Reading a Designed Interface One Substitution at a Time

The target is a Gp49 family protein from the *Bacillus cereus* group, and the surface the binder covers is mixed. Part of it is helical, with greasy side chains set among acidic and basic ones. Beside the helices lies a short stretch of strand and loop with small residues and exposed backbone. The binder is a small protein of 91 residues. No structure or outcome here was measured: both come from computation, and each effect on binding is a judgement drawn from how a structure prediction model rated the interface.

Target sequence: MNKITLDHINAILSDTQFEVDEKHGKLTIVTAMLPNGFTITESAGCVDPINYDKNIGIEICKRKITDKIWYLEGYCLQQKLYEKGDK

Starting binder sequence: GYLNIKDFDSLEEIILYILKDSIEFYEKAKGSFDGYLSDSDAKVVKEYYEYIRDNEPLSDKEVIKLVEELISKIDNSFLKNLLGAVINEFR

The predicted pose of the binder on its target:
């Protein structure tokens, strides 16, 4: 396979453990433990705490984490293809 | 996961869903949270959403071409990856 499919990304996300924390009434922090044990942390916050909404912060963090997963999986695929090409 | 392609009847329907969801989330987050979808990316996404919506039905080939153009005009990596993965299923 020479492409990262949406099904592959969804499978990783389904097996990822997410933990949510909130700080200072304006900051959402989400940590992720991928199924292989690798960890990612992302955050999202407001300037004014009166505008803070936890659900928006969580969704931003999850989108950032998913983007990092895509990036990491792309690297892994590139490395696998490189190793095959050197044989 | 974000999206199950089999929940939709066509590529056009999937793309319209993704673009609409992105616009709605941009509207919820702007003015409150920093760093989601930029104002310039949101403008481009709205333009392509409205074009595709207003010109239904489009063939898969037509939708893929429009999405490739959209991807080339925006910076948001999450949205580019999602759109790219989706259109690749329909090539």
């Amino acid at each position: 396979m020479n492409k990262i499919t949406l099904d592959h990304i969804n499978a990783i996300l389904s097996d990822t453990q997410f933990e949510v924390d909130e700080k200072h009434g304006k900051l959402t922090i989400v940590t992720a433990m991928l199924p292989n044990g690798f960890t990612i942390t992302e955050s999202a916050g407001c300037v004014d705490p009166i505008n803070y909404d936890k659900n928006i912060g969580i969704e931003i963090c999850k989108r950032k984490i998913t983007d990092k997963i895509w990036y990491l999986e792309g690297y892994c695929l590139q490395q696998k293809l490189y190793e095959k090409g050197d044989k | 996961g974000y999206l199950n392609i089999k929940d939709f009847d066509s590529l056009e329907e999937i793309i319209l869903y993704i673009l609409k969801d992105s616009i709605e989330f941009y509207e919820k987050a702007k003015g409150s949270f920093d760093g989601y979808l930029s104002d310039s990316d949101a403008k481009v996404v709205k333009e392509y959403y409205e074009y595709i919506r207003d010109n239904e039905p489009l063939s898969d080939k037509e939708v893929i071409k429009l999405v490739e153009e959209l991807i080339s005009k925006i910076d948001n990596s999450f949205l580019k990856n999602l759109l790219g993965a989706v259109i690749n299923e329909f090539r």

On the target, the helical part of the site includes L6, N10 and L13 near the start of the chain, and I56, E59, I60, R63, T66, D67 and W70 further along. The strand and loop part includes A44, G45, C46, V47, Y52 and D53. The starting binder meets this surface in three places. Its first loop brings Y2, L3 and I5 to L6 and its neighbors. Its first helix and the loop after it bring D21, F25, F33 and Y36 to the middle of the site. Its fourth helix lays S77, F78, N81 and L82 along D67 and W70. Each round below makes two substitutions in the parent sequence, the best design so far.

The first round makes Y2H and F25I. In the parent, binder Y2 packs against target L13, R63 and T66, and hydrogen bonds join it to N10 and R63. Binder F25, on the first helix, packs against I56, E59, I60 and R63. The pair is predicted to leave binding about unchanged, so the parent sequence stays. H2 now packs only on N10 and I25 only on E59, while binder K28 picks up packing on I56. That so much lost contact costs so little is not explained by the contacts.

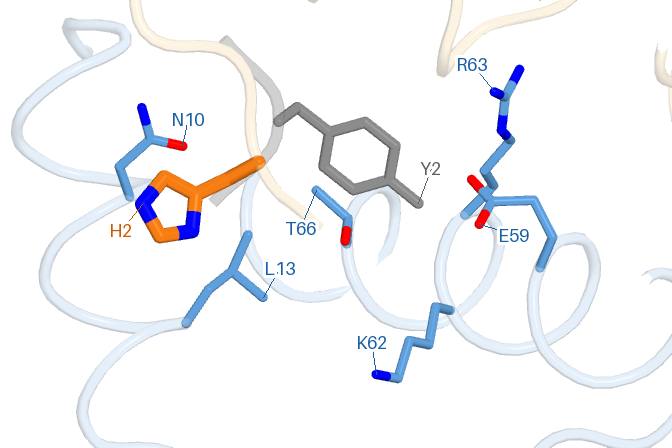
Close-up of Y2H, with the old side chain in gray, the new one in orange and target residues including N10, L13, R63 and T66 in blue. Each close-up shows one of several predicted models, with close polar atoms joined by dashes; a bond that most other predictions lack is treated as absent in the text.

The second round turns to the fourth helix with N81D and L82K. N81 hydrogen bonds to target D67 and packs on W70; L82 packs on L6 and W70. Together the substitutions are predicted to weaken binding, and the parent sequence is kept. D81 still packs on W70 but sets a negative charge near the negative D67, and K82 finds no lasting partner. A likely reason is charge: one substitution invites repulsion, and the other puts a charged group where a greasy one had been.

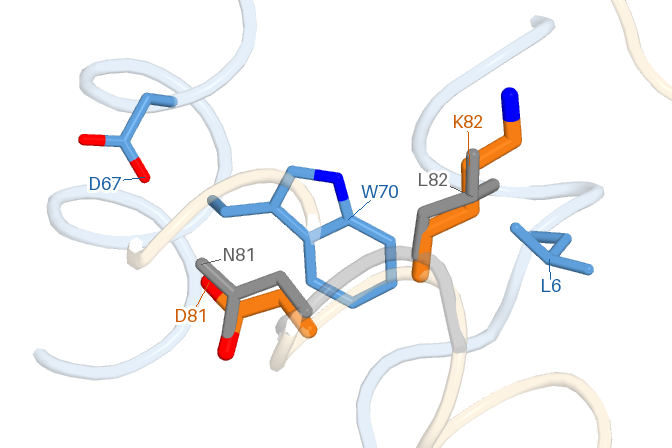
Close-up of N81D and L82K beside target residues L6, D67 and W70.

Next come L3A, in the first loop, and S77Y, on the fourth helix. L3 packs on target L6, and its backbone hydrogen bonds to N10; S77 hydrogen bonds to D67. Binding is predicted to weaken, leaving the parent sequence in place. A3 has only a faint touch on L6 and N10, and Y77 has little more on D67. Alanine is probably too small to fill leucine's place against L6, though the share owed to S77Y cannot be separated.

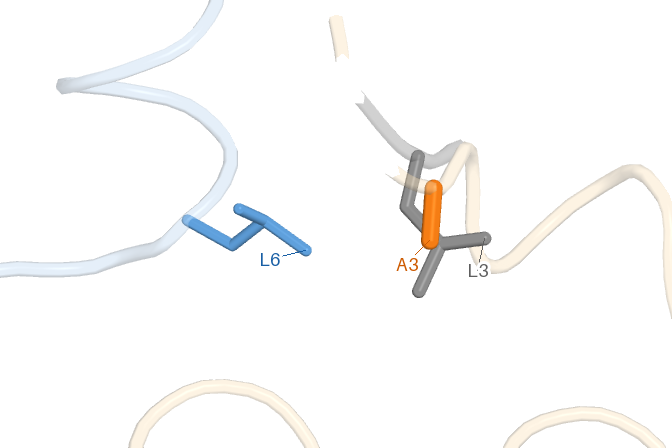
Close-up of L3A beside target residue L6.

The fourth round repeats Y2H but pairs it with F25A, so the same two parent residues are replaced as in the first round. This time the prediction is weaker binding, and the parent sequence again stands. H2 only grazes N10, and A25 only grazes R63. Because the two rounds differ solely at position 25, the comparison isolates alanine against isoleucine there, and alanine comes out behind. The simplest inference is size: alanine leaves too little side chain to cover the target's helix.

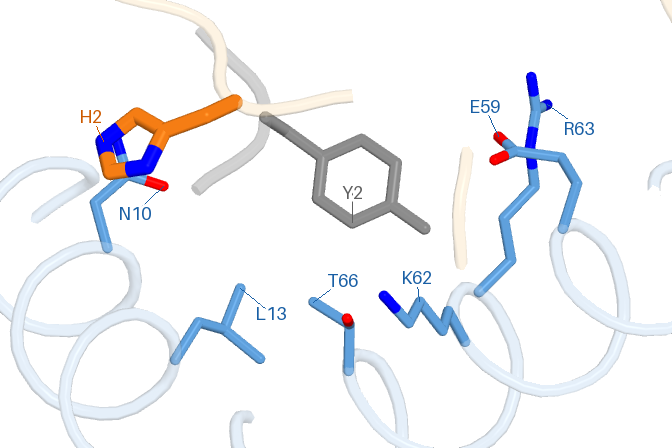
Close-up of Y2H, here made together with F25A, beside target residues N10, L13, R63 and T66.

Y2Q and L82F form the next pair. The parent's Y2 has the contacts with N10, L13, R63 and T66 already described, and L82 packs on L6 and W70. The combination is predicted to weaken binding and is not carried forward. Q2 packs on N10 and its side chain hydrogen bonds to that residue's backbone, but L13, R63 and T66 are lost. F82 keeps L6 and loses W70. Glutamine's polar side chain is probably a poor substitute for packing against L13, although either substitution could be to blame.

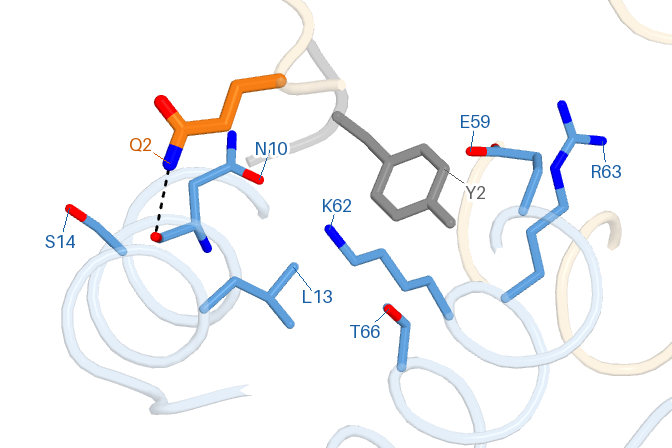
Close-up of Y2Q beside target residues N10, L13, R63 and T66.

In the sixth round the substitutions are F78M and E89Q, both on the fourth helix. F78 packs on target R63, T66, D67 and W70, and its backbone hydrogen bonds to D67; E89 lightly touches T5. The new pair is predicted to weaken binding, so the parent sequence does not change. M78 keeps R63, D67 and the backbone bond, but gives up T66 and W70. Losing an aromatic ring beside W70 is a plausible cause, and Q89, which only brushes L6, seems a less likely one.

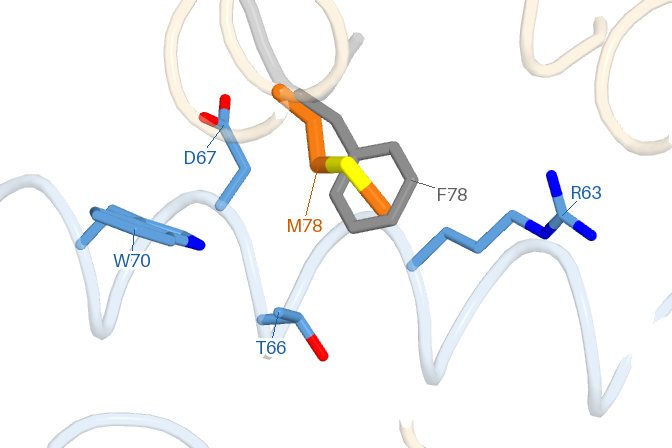
Close-up of F78M beside target residues R63, T66, D67 and W70.

D34G and E89F follow. D34 sits in the loop after the first helix and makes only slight contact with target G45, while E89 makes only slight contact with T5. Binding is predicted to stay about the same, and the parent sequence is retained. G34 brushes G45 and I60, and F89 holds nothing steadily. Since neither parent residue was doing much at the interface, there was probably little to lose.

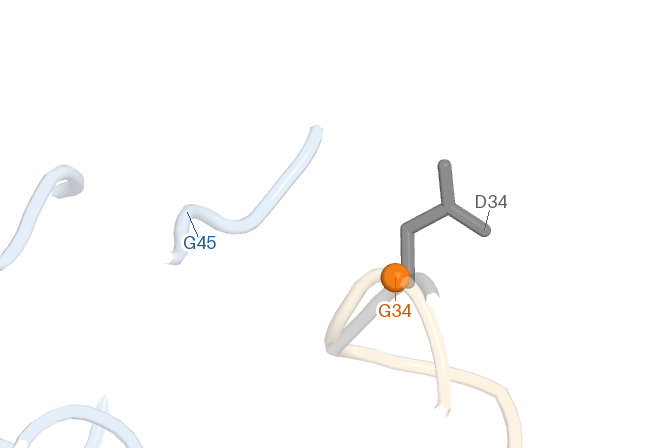
Close-up of D34G beside target residue G45.

The eighth round combines Y2I with Y36W. Y2 makes its contacts with N10, L13, R63 and T66; Y36, in the loop after the first helix, packs on I60 and R63 and hydrogen bonds to R63. This pair is predicted to strengthen binding, and it becomes the new parent sequence. I2 packs on L6, L13, T66 and W70 while its backbone keeps the bond to N10. W36 holds the packing on I60 and R63 but not the hydrogen bond. The likeliest reason is that a purely greasy side chain at position 2 suits the greasy L6, L13 and W70, though the two substitutions were not tested apart.

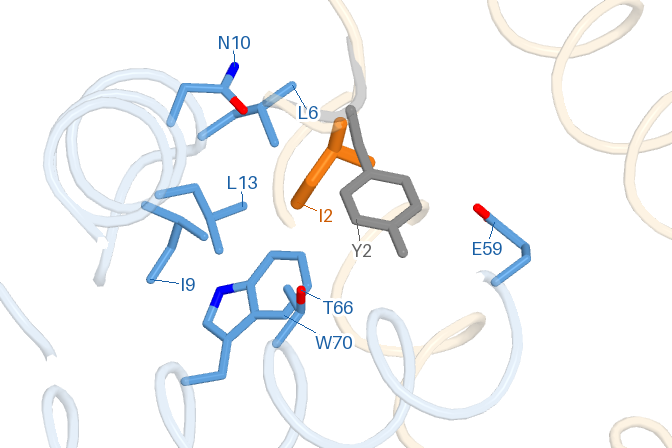
Close-up of Y2I beside target residues L6, N10, L13, T66 and W70.

S32W and F78Y are then made in this new parent. S32, in the loop after the first helix, packs only on target N51. F78 packs on R63, T66 and W70. Together they are predicted to strengthen binding, and both are carried forward. W32 spreads over A44, G45, C46, Y52, D53, I56, G57 and I60, and its side chain hydrogen bonds to the backbone of N51. Its neighbor F33 gives up A44, Y52 and I56 but gains a backbone-to-backbone bond with G45. Y78 keeps its packing and adds D67, with a backbone hydrogen bond there. The broad reach of a large aromatic side chain probably accounts for much of the gain, with some doubt because F78Y came along.

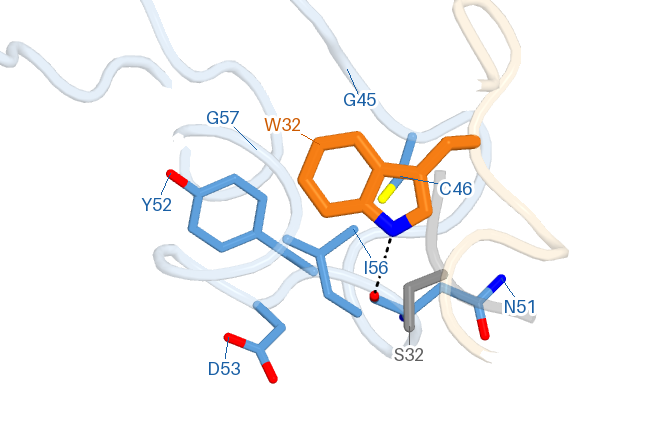
Close-up of S32W, with the old binder laid onto the new pose, beside target residues G45, N51, Y52, D53 and I56.

The tenth round enlarges two side chains: L3W and A85L. L3 packs on target L6, with its backbone bonded to N10, and A85, on the fourth helix, lightly touches L6 and W70. The result is predicted to weaken binding, and the parent sequence stays. W3 still packs on L6 but loses the bond to N10. L85 gains I4, T5, L6 and W70, yet Y78 loses D67 and L82 loses L6. The added bulk probably shifts neighbors that were already well placed.

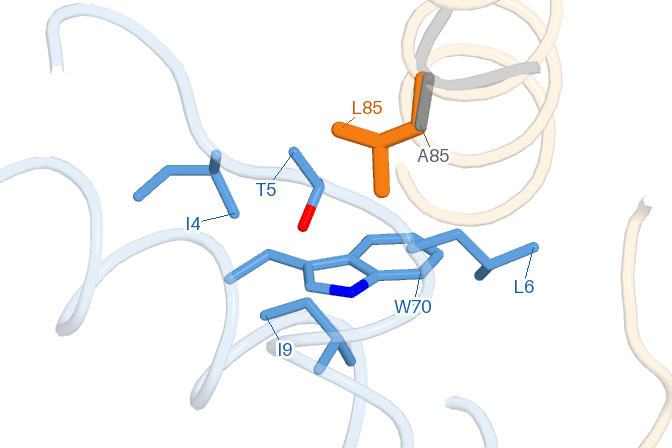
Close-up of A85L beside target residues I4, T5, L6 and W70.

Next are F25L and F33D. F25 packs on I56, E59, I60 and R63. F33, since W32 arrived, has a backbone-to-backbone hydrogen bond with G45 and packs only on V47. The pair is predicted to strengthen binding, and the parent sequence now carries both. L25 keeps E59 and R63, K28 takes up packing on I56, and D33 retains the backbone bond to G45. One plausible reason is that the side chain at 33 had little left to lose, since the bond that remains is made by backbone. Which substitution brings the gain is unresolved.

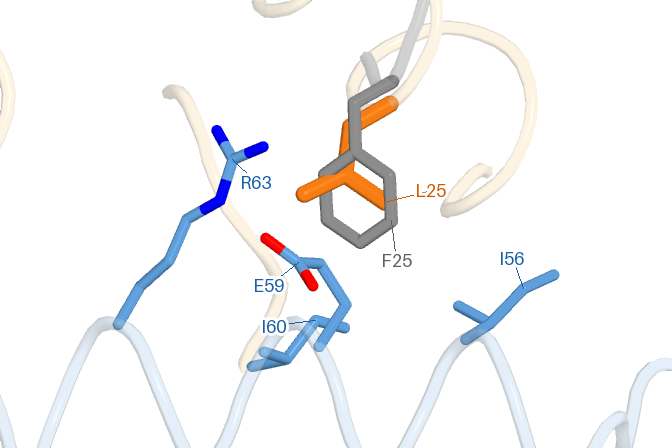
Close-up of F25L beside target residues I56, E59, I60 and R63.

D33E and W36F are tried in that parent. D33 is bonded to G45 through its backbone, and W36 packs on R63. Binding is predicted to be about the same, so neither is adopted. E33 keeps the backbone bond, forms a salt bridge with target K26 and packs on G45, C46 and V47; F36 still packs on R63. Meanwhile, W32 loses its hydrogen bond to N51. That loss may offset the new salt bridge.

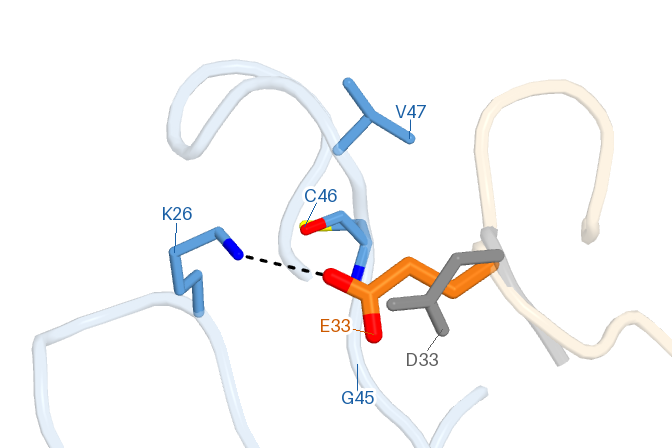
Close-up of D33E beside target residues K26, G45, C46 and V47.

L25V and S77I come next. L25 packs on E59 and R63, and S77 hydrogen bonds to D67. The pair is predicted to weaken binding by a large margin, and the parent sequence holds. V25 hardly reaches E59 or R63, I77 packs on D67 without the hydrogen bond, and Y78 loses W70. New contacts between D33 and the target's G45, C46 and V47 do not compensate. A greasy side chain facing the charged D67 is a likely part of the problem, but the blame cannot be divided.

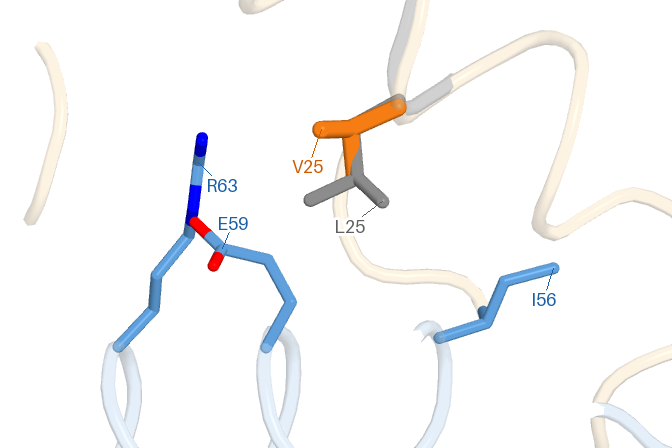
Close-up of L25V, here made together with S77I, beside target residues I56, E59 and R63.

The fourteenth round makes S22K, on the first helix, and returns to D34G. S22 has slight contact with R63. D34, unlike in the starting design, now forms a salt bridge with target K64. The prediction is again much weaker binding, and the pair is dropped. K22 packs on R63 but brings positive charge to positive charge, while G34 holds nothing. Both changes make the charge pairing worse, which is the probable reason.

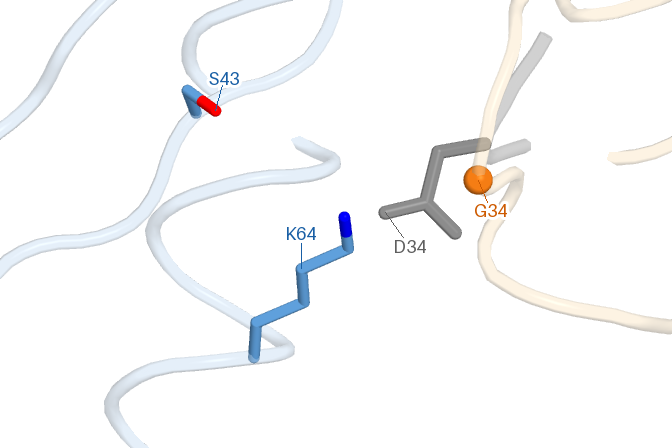
Close-up of D34G, here made together with S22K, beside target residues S43 and K64.

L25Q and D33L are paired next, replacing the residue that packs on E59 and R63 and the one whose backbone is bonded to G45. They are predicted to weaken binding, and the parent sequence is unchanged. Q25 packs on E59 and hydrogen bonds to it but no longer packs on R63. L33 keeps the backbone bond and adds packing on G45 and V47. These contacts look no poorer overall, so they do not explain the result.

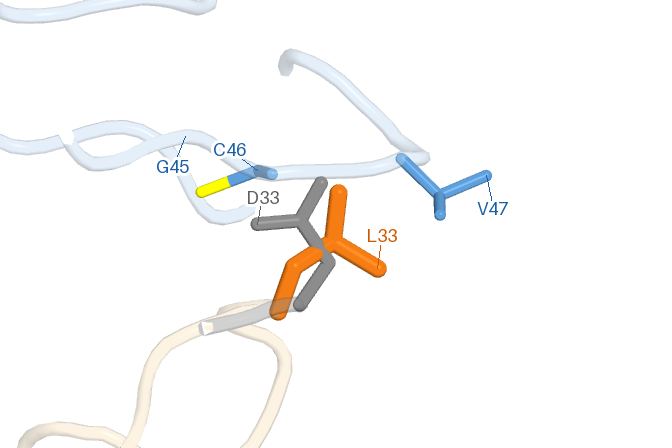
Close-up of D33L beside target residues G45, C46 and V47.

L25V is tested again, now with L82F. L25 packs on E59 and R63; L82 packs on L6 and W70. Weaker binding is predicted here too, and the parent sequence remains. Both new residues keep the packing of the old ones, so the cause is not visible at the substituted sites. Elsewhere, I5 loses L6, W32 loses its bond to N51 and N81 loses its bond to D67, which fits a less settled interface.

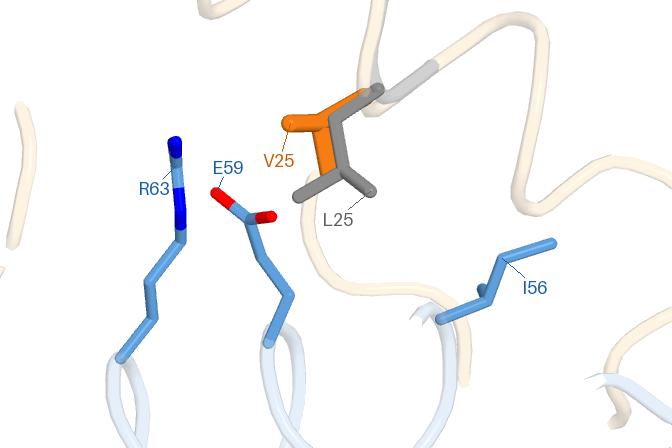
Close-up of L25V, here made together with L82F, beside target residues I56, E59 and R63.

I2L and N88G are another pair. I2 packs on L6, L13, T66 and W70, with its backbone bonded to N10; N88, on the fourth helix, barely meets K3. Binding is predicted to be about unchanged, and the parent sequence is kept. L2 packs on I9, N10, T66 and W70 and keeps the backbone bond, while G88 gains a backbone bond to K3. Leucine and isoleucine are both greasy and equal in size, so a similar result is unsurprising.

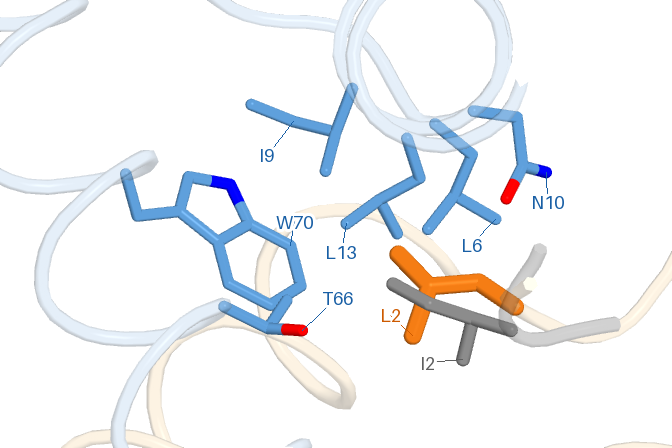
Close-up of I2L beside target residues L6, I9, N10, L13, T66 and W70.

The best design overall is therefore the parent left by the F25L and F33D round. It differs from the start by Y2I, F25L, S32W, F33D, Y36W and F78Y, and its binding is predicted to be far stronger than the starting design's.

Final binder sequence: GILNIKDFDSLEEIILYILKDSIELYEKAKGWDDGWLSDSDAKVVKEYYEYIRDNEPLSDKEVIKLVEELISKIDNSYLKNLLGAVINEFR

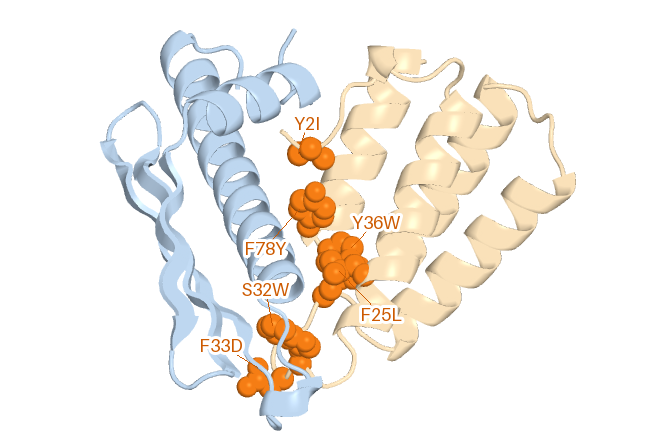
The whole final complex, with the target in pale blue, the binder in pale orange and the side chains that differ from the start as orange spheres.

What this target wants from a binder, as far as the predictions show, is a different kind of side chain in each region. Around L6, L13 and W70, they favor greasy residues: isoleucine or leucine at binder position 2, and leucine at 3 and 82, where every replacement tried came in a weakened pair. Against the strand and loop from A44 to D53, they favor a broad aromatic at 32, with the backbone of 33 bonded to G45. At 33 itself, aspartate or glutamate does well, while leucine appeared only in a weakened pair. At 25, leucine sits in the best design; alanine is worse than isoleucine, and valine and glutamine fared poorly in company. Near D67 and W70, the predictions favor an aromatic at 78 and small polar residues at 77 and 81 that can hydrogen bond to D67. The things to avoid are negative charge facing D67, positive charge facing R63, and the loss of an acidic partner for K64 once that salt bridge has formed. Because substitutions came in pairs, most of these preferences are best held as working guesses, to be tested one residue at a time.